The target was a single-stranded DNA-binding protein from Pseudomonadota, or possibly one domain of it: MQFVRLGEFFAAARITGPTHNLLQIRLGGPLDGFPICERLAGTGECRHKPLNEDQLVQHVLRGVAEANQHLGSAYVVSHIRYVENDTPPEKAYGFMAMRIVEHYHNGGAFESGLSTEQDG

The starting binder was a nanobody, numbered here sequentially along its chain rather than by an antibody scheme: QVQLQESGGGLVQAGGSLRLSCAASGSISDADFMGWYRQAPGKQREFVAISYGGRAYYAGSVKGRFTISRDNAKNTVYLQMNSLEPEDTAVYYCNVLLGRTDYWGQGTQVTVSA

Predicted complex (target, then binder):
Amino acid sequence: MQFVRLGEFFAAARITGPTHNLLQIRLGGPLDGFPICERLAGTGECRHKPLNEDQLVQHVLRGVAEANQHLGSAYVVSHIRYVENDTPPEKAYGFMAMRIVEHYHNGGAFESGLSTEQDG
Amino acid sequence: QVQLQESGGGLVQAGGSLRLSCAASGSISDADFMGWYRQAPGKQREFVAISYGGRAYYAGSVKGRFTISRDNAKNTVYLQMNSLEPEDTAVYYCNVLLGRTDYWGQGTQVTVSA
């Protein structure tokens, strides 16, 4: 899993063979309301149906809540970006959200851009 | 181990209201994530409402009509459902994430007639 910073967004990517998962989250925001979601276009024709946004968002929030409980922290997600036809299931993005928060909390490095090379 | 039991379901006419309750067998005061999900016949279970970090989040189809709340002293999670529509007909499930363990209730049937 690759951790990348894209502007104000903290991202995780898992790109392995047939699998493509990209999640971007912005930490912080208002205490009320639903996270603002941005559905990114895919990079080509994909056989995957569009991810269900409501399911994806609730999984992301569950993943952040799990990280907070493990770490004793209180991070809040204000924004979510995801690729509309990325690899299912939606619950994978909850695991990715948890990993982003853990990596951020532990002072892990976020690279300045996505790697397009596959590791052999 | 926590057990969850939903109640308050039933038959209601469109435009009506119901309040669902989810009683927990143990303390839920440490849970940061709680929610309600529903499953209609032949469909996948879908998100309805969650309480996370002191905030409530709702599926687009129920926003403005449904309200999630909890009473920690009673170890109970609630779903207030107003302006019910036939499309809200489903089995409603309560969910609590405590630590890293998901707890689910057995469900309560809600039927909204035209």

The site lay along the target helix running from Asp54 to His70 and on the neighbouring loop from Leu31 to Pro35. The binder's Phe33, Ile50, Tyr52 and Tyr57 gathered around target Leu61, while its Asp102 formed a salt bridge with target Arg62. All structures and binding outcomes described here were computed, and none was measured.

The first variant, Gly99→Leu in CDR3, had a much better predicted binding outlook than the starting design. Both residues hydrogen-bonded to target Gln69 through the backbone, so the new side chain's contacts did not explain the gain. Elsewhere, binder Leu97 began packing against target Arg62, and binder Tyr52 lost its contacts with target Leu61 and Tyr75. This variant became the incumbent, the design to beat.

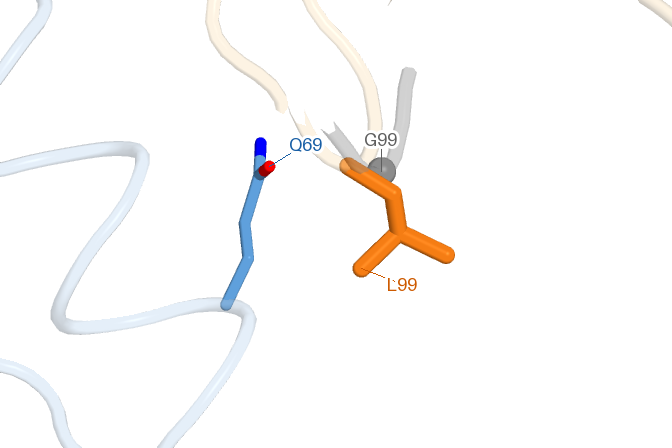
Gly99→Leu beside target Gln69, with the old residue in gray, the new one in orange and target residues in blue. Only one of the repeated predictions is pictured each time, with dashes for its possible hydrogen bonds; a bond that most other predictions lack is treated as absent in the text.

With Tyr57→Leu and Asp102→Asn in place, the binder was predicted to fall far short of the incumbent. No reliable binding pose emerged. In CDR2, Tyr57 had covered target Phe34, Pro35 and Leu61; in CDR3, Asp102 had paired with target Arg62. Asparagine keeps aspartate's shape without its charge and cannot form that salt bridge, though either substitution could have been responsible.

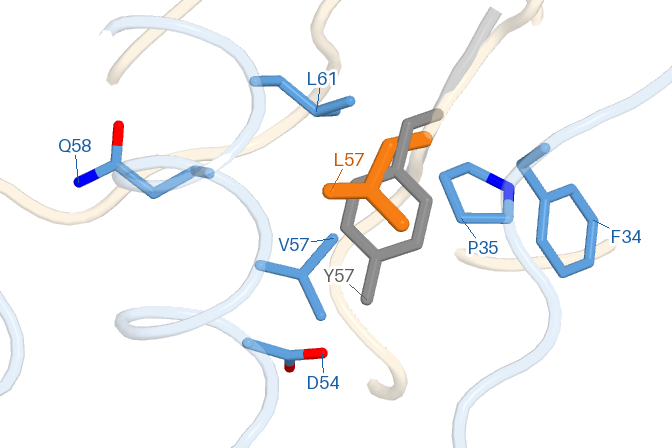
Tyr57→Leu laid onto the incumbent's pose, near target Phe34, Pro35 and Leu61.

Ala59→Thr, in CDR2, seemed to lower predicted affinity. Alanine had only grazed target Asp54, whereas threonine hydrogen-bonded to it, and binder Leu97 lost its packing against target Glu66. An exposed hydrogen bond often gains little over bonding to water, which may be why this one did not pay.

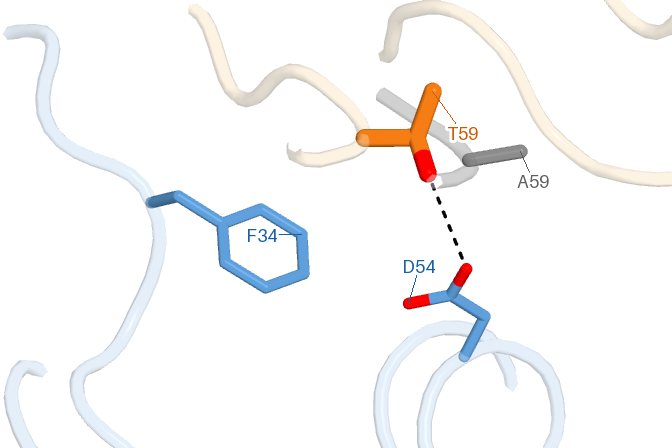
Ala59→Thr with target Phe34 and Asp54.

For Phe33→Met with Tyr57→Val, the computed outlook was favorable. In CDR1, Met33 kept the packing on target Leu61 and Arg62 but not Ala65. Val57 held target Phe34 and Leu61 and exchanged Pro35 for Gly33. The binder also gained hydrogen bonds from its Ala31 backbone to target Gln69 and from its Arg100 to target His70, while its Tyr37 lost one to target Arg62. Slimmer side chains may have let it settle against the helix, and both were carried forward.

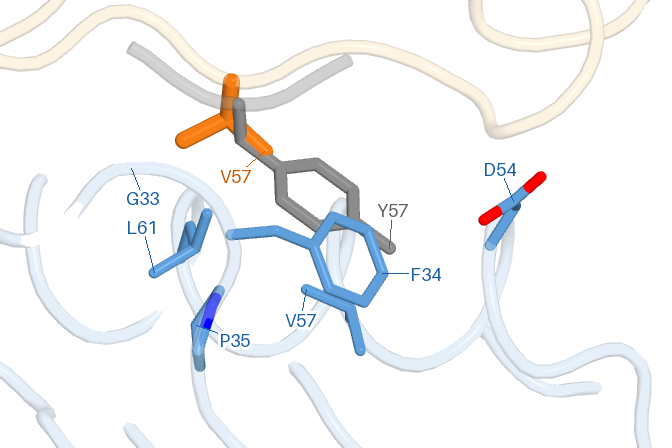
Tyr57→Val among target Gly33, Phe34, Pro35 and Leu61.

Carrying Leu99→Gly and Asp102→Asn, the binder appeared in the prediction to be much weaker than the incumbent. It could not be placed with confidence. Glycine at 99 had reached target Gln69 in the starting design, so the removal of the charge facing target Arg62 was the likelier cause of the lost pose.

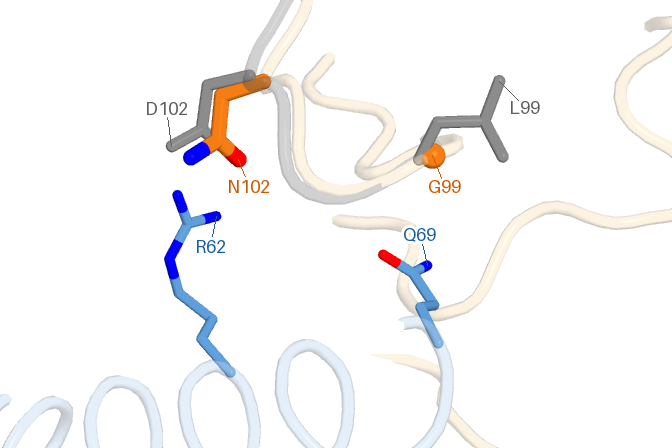
Asp102→Asn and Leu99→Gly laid onto the incumbent's pose, with target Arg62 and Gln69.

It seemed that Leu97→Tyr, in CDR3, left predicted affinity far lower. Leucine had packed on target Arg62 and Glu66. Tyrosine kept the former contact and the backbone bond to target Gln69, and hydrogen-bonded to Glu66. Although binder Arg100 gained a salt bridge to target Glu66, it lost its hydrogen bonds to target Gln69 and His70, and binder Ala31 also let go of Gln69. The larger ring probably disturbed the fit at this end of the helix.

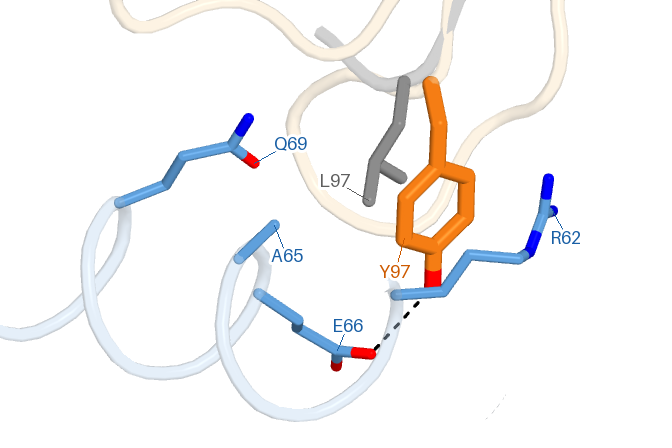
Leu97→Tyr against target Arg62, Ala65, Glu66 and Gln69.

The predicted outlook for Arg55→Ser with Asp102→Asn was strongly negative. The variant had no dependable pose. Arg55, in CDR2, had lain against target Leu31 and hydrogen-bonded to the backbone of target Gly33 and Val77, a span too long for serine. With the salt bridge to target Arg62 also removed, the effects could not be separated.

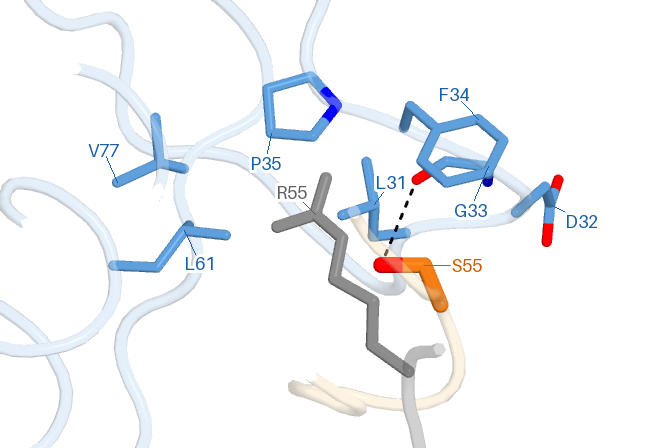
Arg55→Ser near target Leu31, Gly33 and Val77.

With Tyr52→His and Leu99→Arg, the modelled binder trailed the incumbent by a wide margin. Its position on the target was unresolved. Tyr52, in CDR2, had packed on target Ala65 and hydrogen-bonded to target Asn68, which the shorter histidine might not reach. Arginine also brought a charge to the CDR3 position whose backbone had bound target Gln69, and either change could have done the damage.

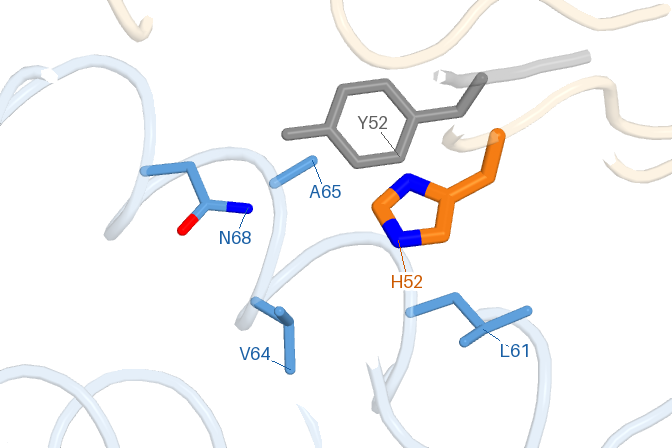
Tyr52→His beside target Leu61, Val64, Ala65 and Asn68.

Ile28→Leu with Arg55→Ser appeared to reduce computed affinity. Position 28, in CDR1, had no consistent target contact before or after. Ser55 kept the bond to the target Gly33 backbone but lost target Leu31 and Val77, and a new salt bridge from binder Lys63 to target Asp54 did not make up the difference. The pose survived with serine here, pointing to Asp102→Asn as the main trouble in the earlier pairing.

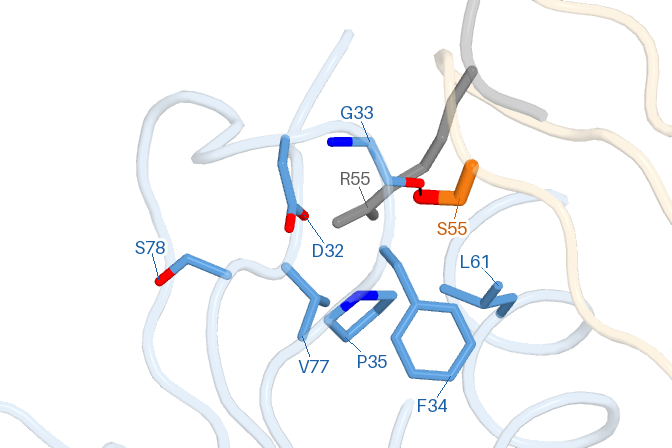
Arg55→Ser with target Gly33, Phe34, Pro35 and Val77.

Leu98→Met, in CDR3, had a very poor predicted binding outlook. No convincing complex was obtained, although leucine had only brushed target Gln69. The contacts did not explain so large an effect; Leu98 may have helped to shape the binder's own loop.

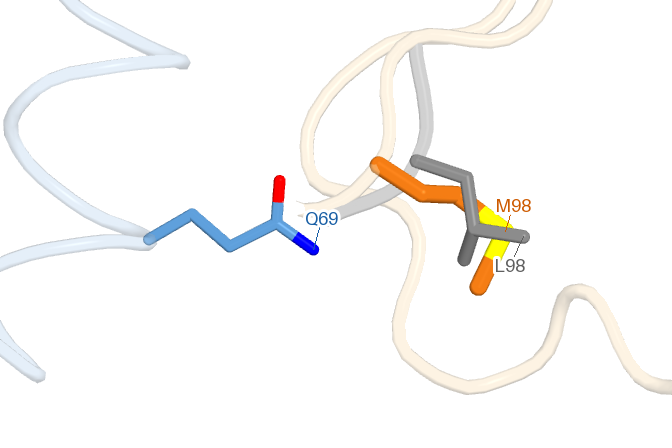
Leu98→Met near target Gln69.

Given Ile50→Arg and Gly53→Ser, both in CDR2, the binder was expected to perform far worse than the incumbent. It found no trustworthy pose. Ile50 had packed against target Gln58, and a long, charged side chain was plausibly hard to bury there. Gly53 had no regular target contact, but replacing a glycine can strain a turn, so serine may have contributed.

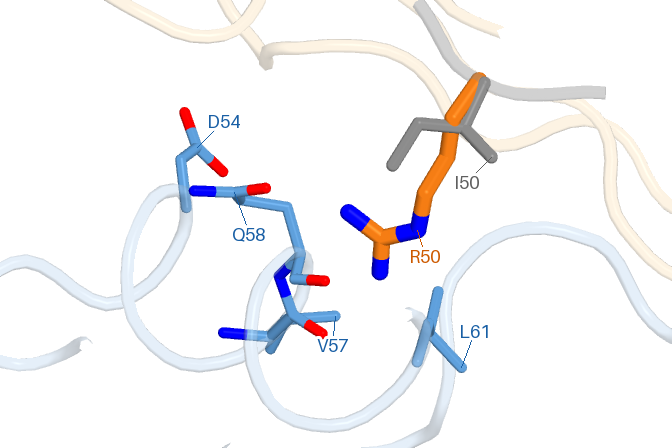
Ile50→Arg laid onto the incumbent's pose, facing target Asp54, Val57, Gln58 and Leu61.

Val57→Pro seemed to leave modelled affinity much lower. Proline still packed on target Phe34 and Leu61 but no longer on Gly33, and binder Arg100 lost its hydrogen bond to target His70. These changes were modest for such a drop. Proline lacks a backbone NH and restricts the chain, so it may have strained CDR2.

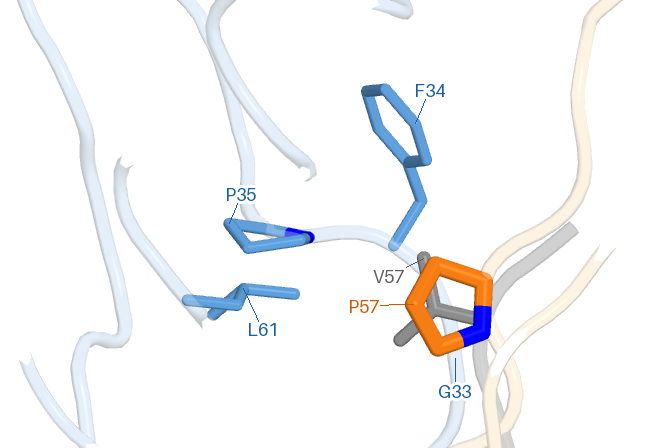
Val57→Pro against target Gly33, Phe34, Pro35 and Leu61.

The computed outlook for Arg55→Lys with Leu97→Ile was markedly unfavorable. Conservative as both substitutions were, the pose became uncertain. Lysine lacks the broad guanidinium group with which arginine could bridge the backbones of target Gly33 and Val77. Isoleucine branches closer to the main chain than leucine and might have fitted poorly against target Arg62 and Glu66. Neither was tested alone.

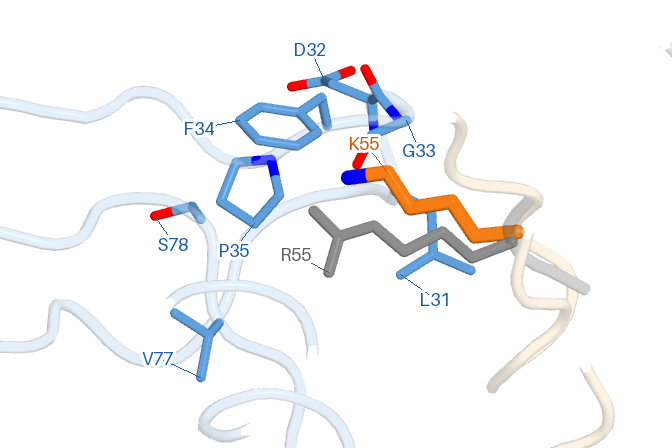
Arg55→Lys laid onto the incumbent's pose, near target Leu31, Gly33 and Val77.

With Met33→Gln, the binder was predicted to lag far behind the incumbent. No credible pose remained. Methionine had packed on target Leu61 and Arg62, and glutamine offered similar length with a polar amide tip. That suggested the position needed a hydrophobic side chain.

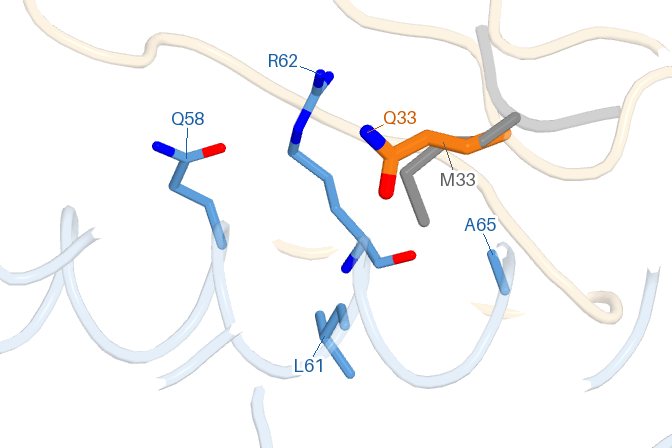
Met33→Gln laid onto the incumbent's pose, facing target Gln58, Leu61, Arg62 and Ala65.

It appeared that Met33→Phe with Tyr52→Phe left predicted affinity lower. Phe33 added packing on target Ala65, and Phe52 spread across target Leu61, Val64, Ala65 and Val76. Without its hydroxyl, however, position 52 gave up the hydrogen bond to target Asn68, and binder Ala31 lost its bond to target Gln69. The wider nonpolar contact apparently did not repay those losses.

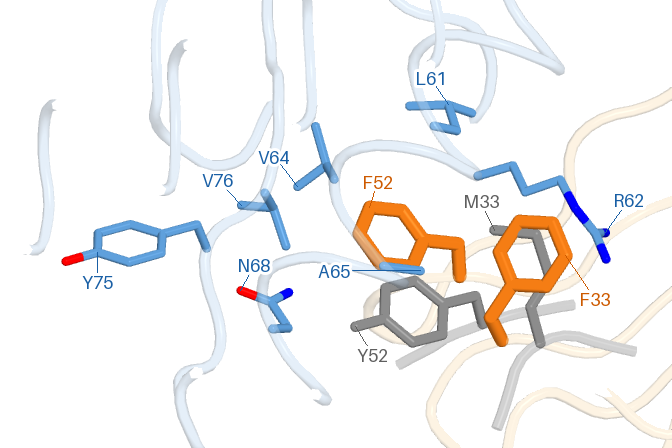
Tyr52→Phe and Met33→Phe along target Leu61, Arg62, Ala65 and Asn68.

Ala56→Glu with Arg100→Gly had a positive predicted outlook. Position 56, in CDR2, only skimmed target Gly33 with either residue. Gly100 kept the backbone bond to target Gln69 while shedding arginine's contacts with target Glu66 and His70, and binder Tyr37 regained its hydrogen bond to target Arg62. Glycine may have eased the CDR3 turn, but the contacts did not show which substitution helped. Both passed into the new incumbent.

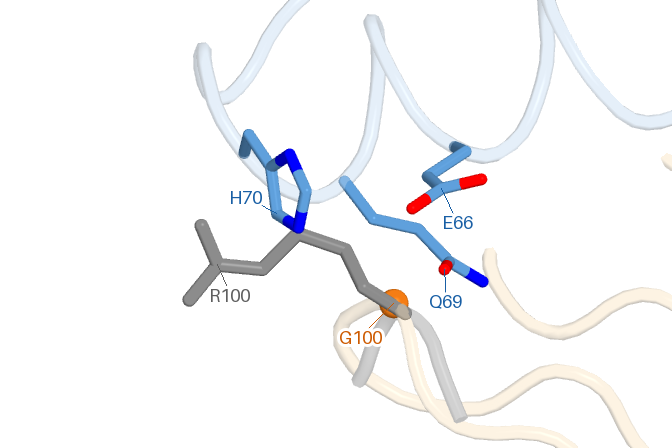
Arg100→Gly beside target Glu66, Gln69 and His70.

With Met33→Phe and Leu97→Tyr in place, the modelled binder fell well below the incumbent. It lacked a well-defined pose. Met33 had by then been packing on target Leu61, Arg62 and Ala65, and Leu97 on target Glu66. Two aromatic rings on adjoining turns of the helix may have been too crowded.

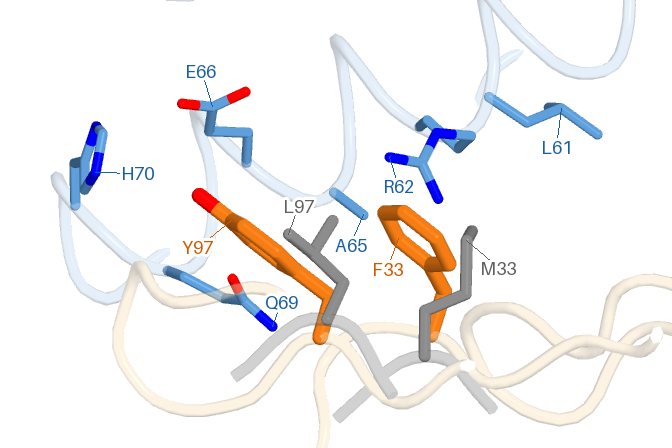
Leu97→Tyr and Met33→Phe laid onto the incumbent's pose, along target Leu61, Arg62, Ala65 and Glu66.

Met33→Phe with Val57→Tyr, which restored both starting residues, seemed to weaken predicted binding. Phenylalanine touched the same target residues as methionine, and tyrosine added target Val57 to the packing on target Phe34 and Leu61. Yet binder Ala31 again lost its bond to target Gln69, consistent with the bulkier pair seating the binder less well.

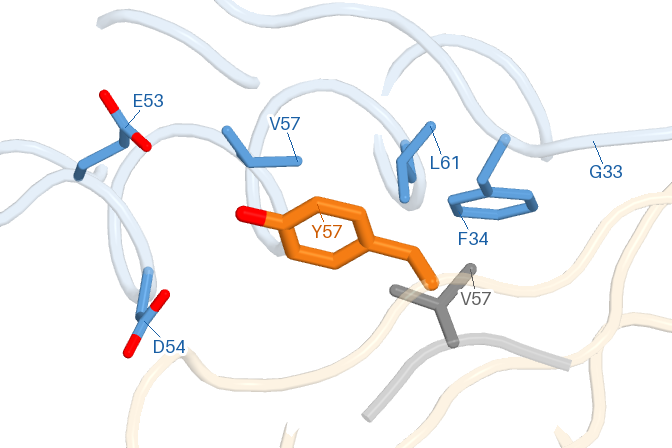
Binder Val57→Tyr near target Phe34, Val57 and Leu61.

For Leu97→Tyr with Gly100→Arg, the predicted outlook was sharply negative. Tyr97 packed on target Arg62 and hydrogen-bonded to target Glu66, with which Arg100 formed a salt bridge. Both positions lost their backbone bonds to target Gln69, as did binder Ala31. As with Tyr97 alone, polar contacts to Glu66 seemed a poor trade for the hold on Gln69.

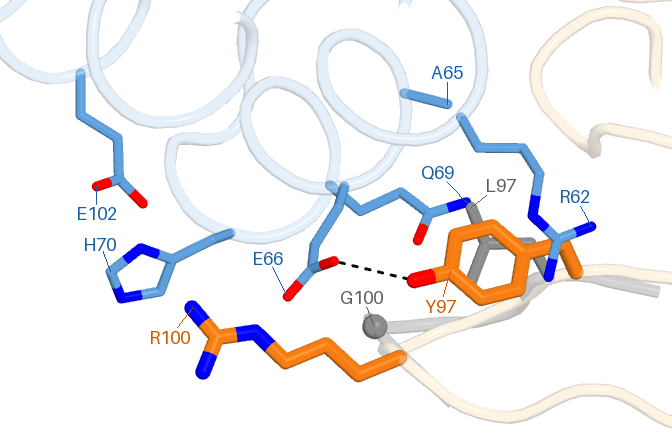
Leu97→Tyr and Gly100→Arg around target Arg62, Glu66 and Gln69.

The best design overall carried Phe33→Met, Ala56→Glu, Tyr57→Val, Gly99→Leu and Arg100→Gly. It was predicted to bind far better than the starting nanobody, with moderate confidence in the modelled interface.

Its sequence was: QVQLQESGGGLVQAGGSLRLSCAASGSISDADMMGWYRQAPGKQREFVAISYGGREVYAGSVKGRFTISRDNAKNTVYLQMNSLEPEDTAVYYCNVLLLGTDYWGQGTQVTVSA

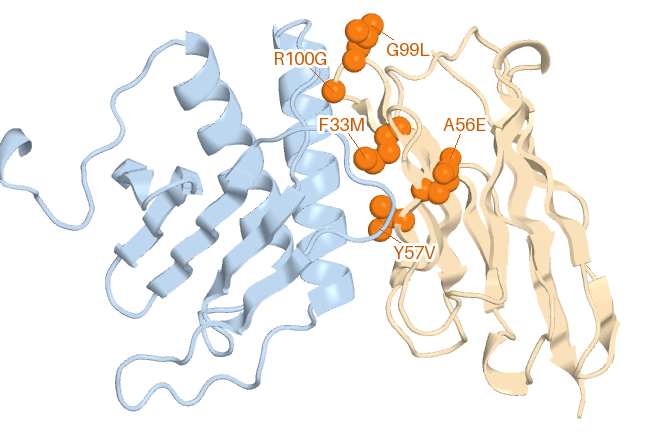
The final complex, with the target in pale blue, the binder in pale orange and the side chains that differ from the start as orange spheres.

The predictions favored a binder that covered target Leu61 and Phe34 with modest hydrophobic side chains, Met33 and Val57, and kept leucine at 97 against target Glu66. Target Arg62 was best met by binder Asp102, supported by hydrogen bonds from Tyr37 and Asn95; every variant lacking that charge lost its pose, though each carried another substitution. Target Gln69 was held by the backbone of binder Ala31, Leu97, Leu99 and Gly100, so loop shape seemed to matter most there. The favored design also kept Arg55 reaching target Gly33 and Val77, the Tyr52 hydroxyl on target Asn68, and Phe47 and Ile50 against target Gln58.

The predictions argued against glutamine at binder position 33, restoring the aromatic pair at 33 and 57, proline at 57, threonine at 59, tyrosine at 97 and methionine at 98. Above all, they disfavored adding side-chain contacts at the expense of the backbone bonds to target Gln69.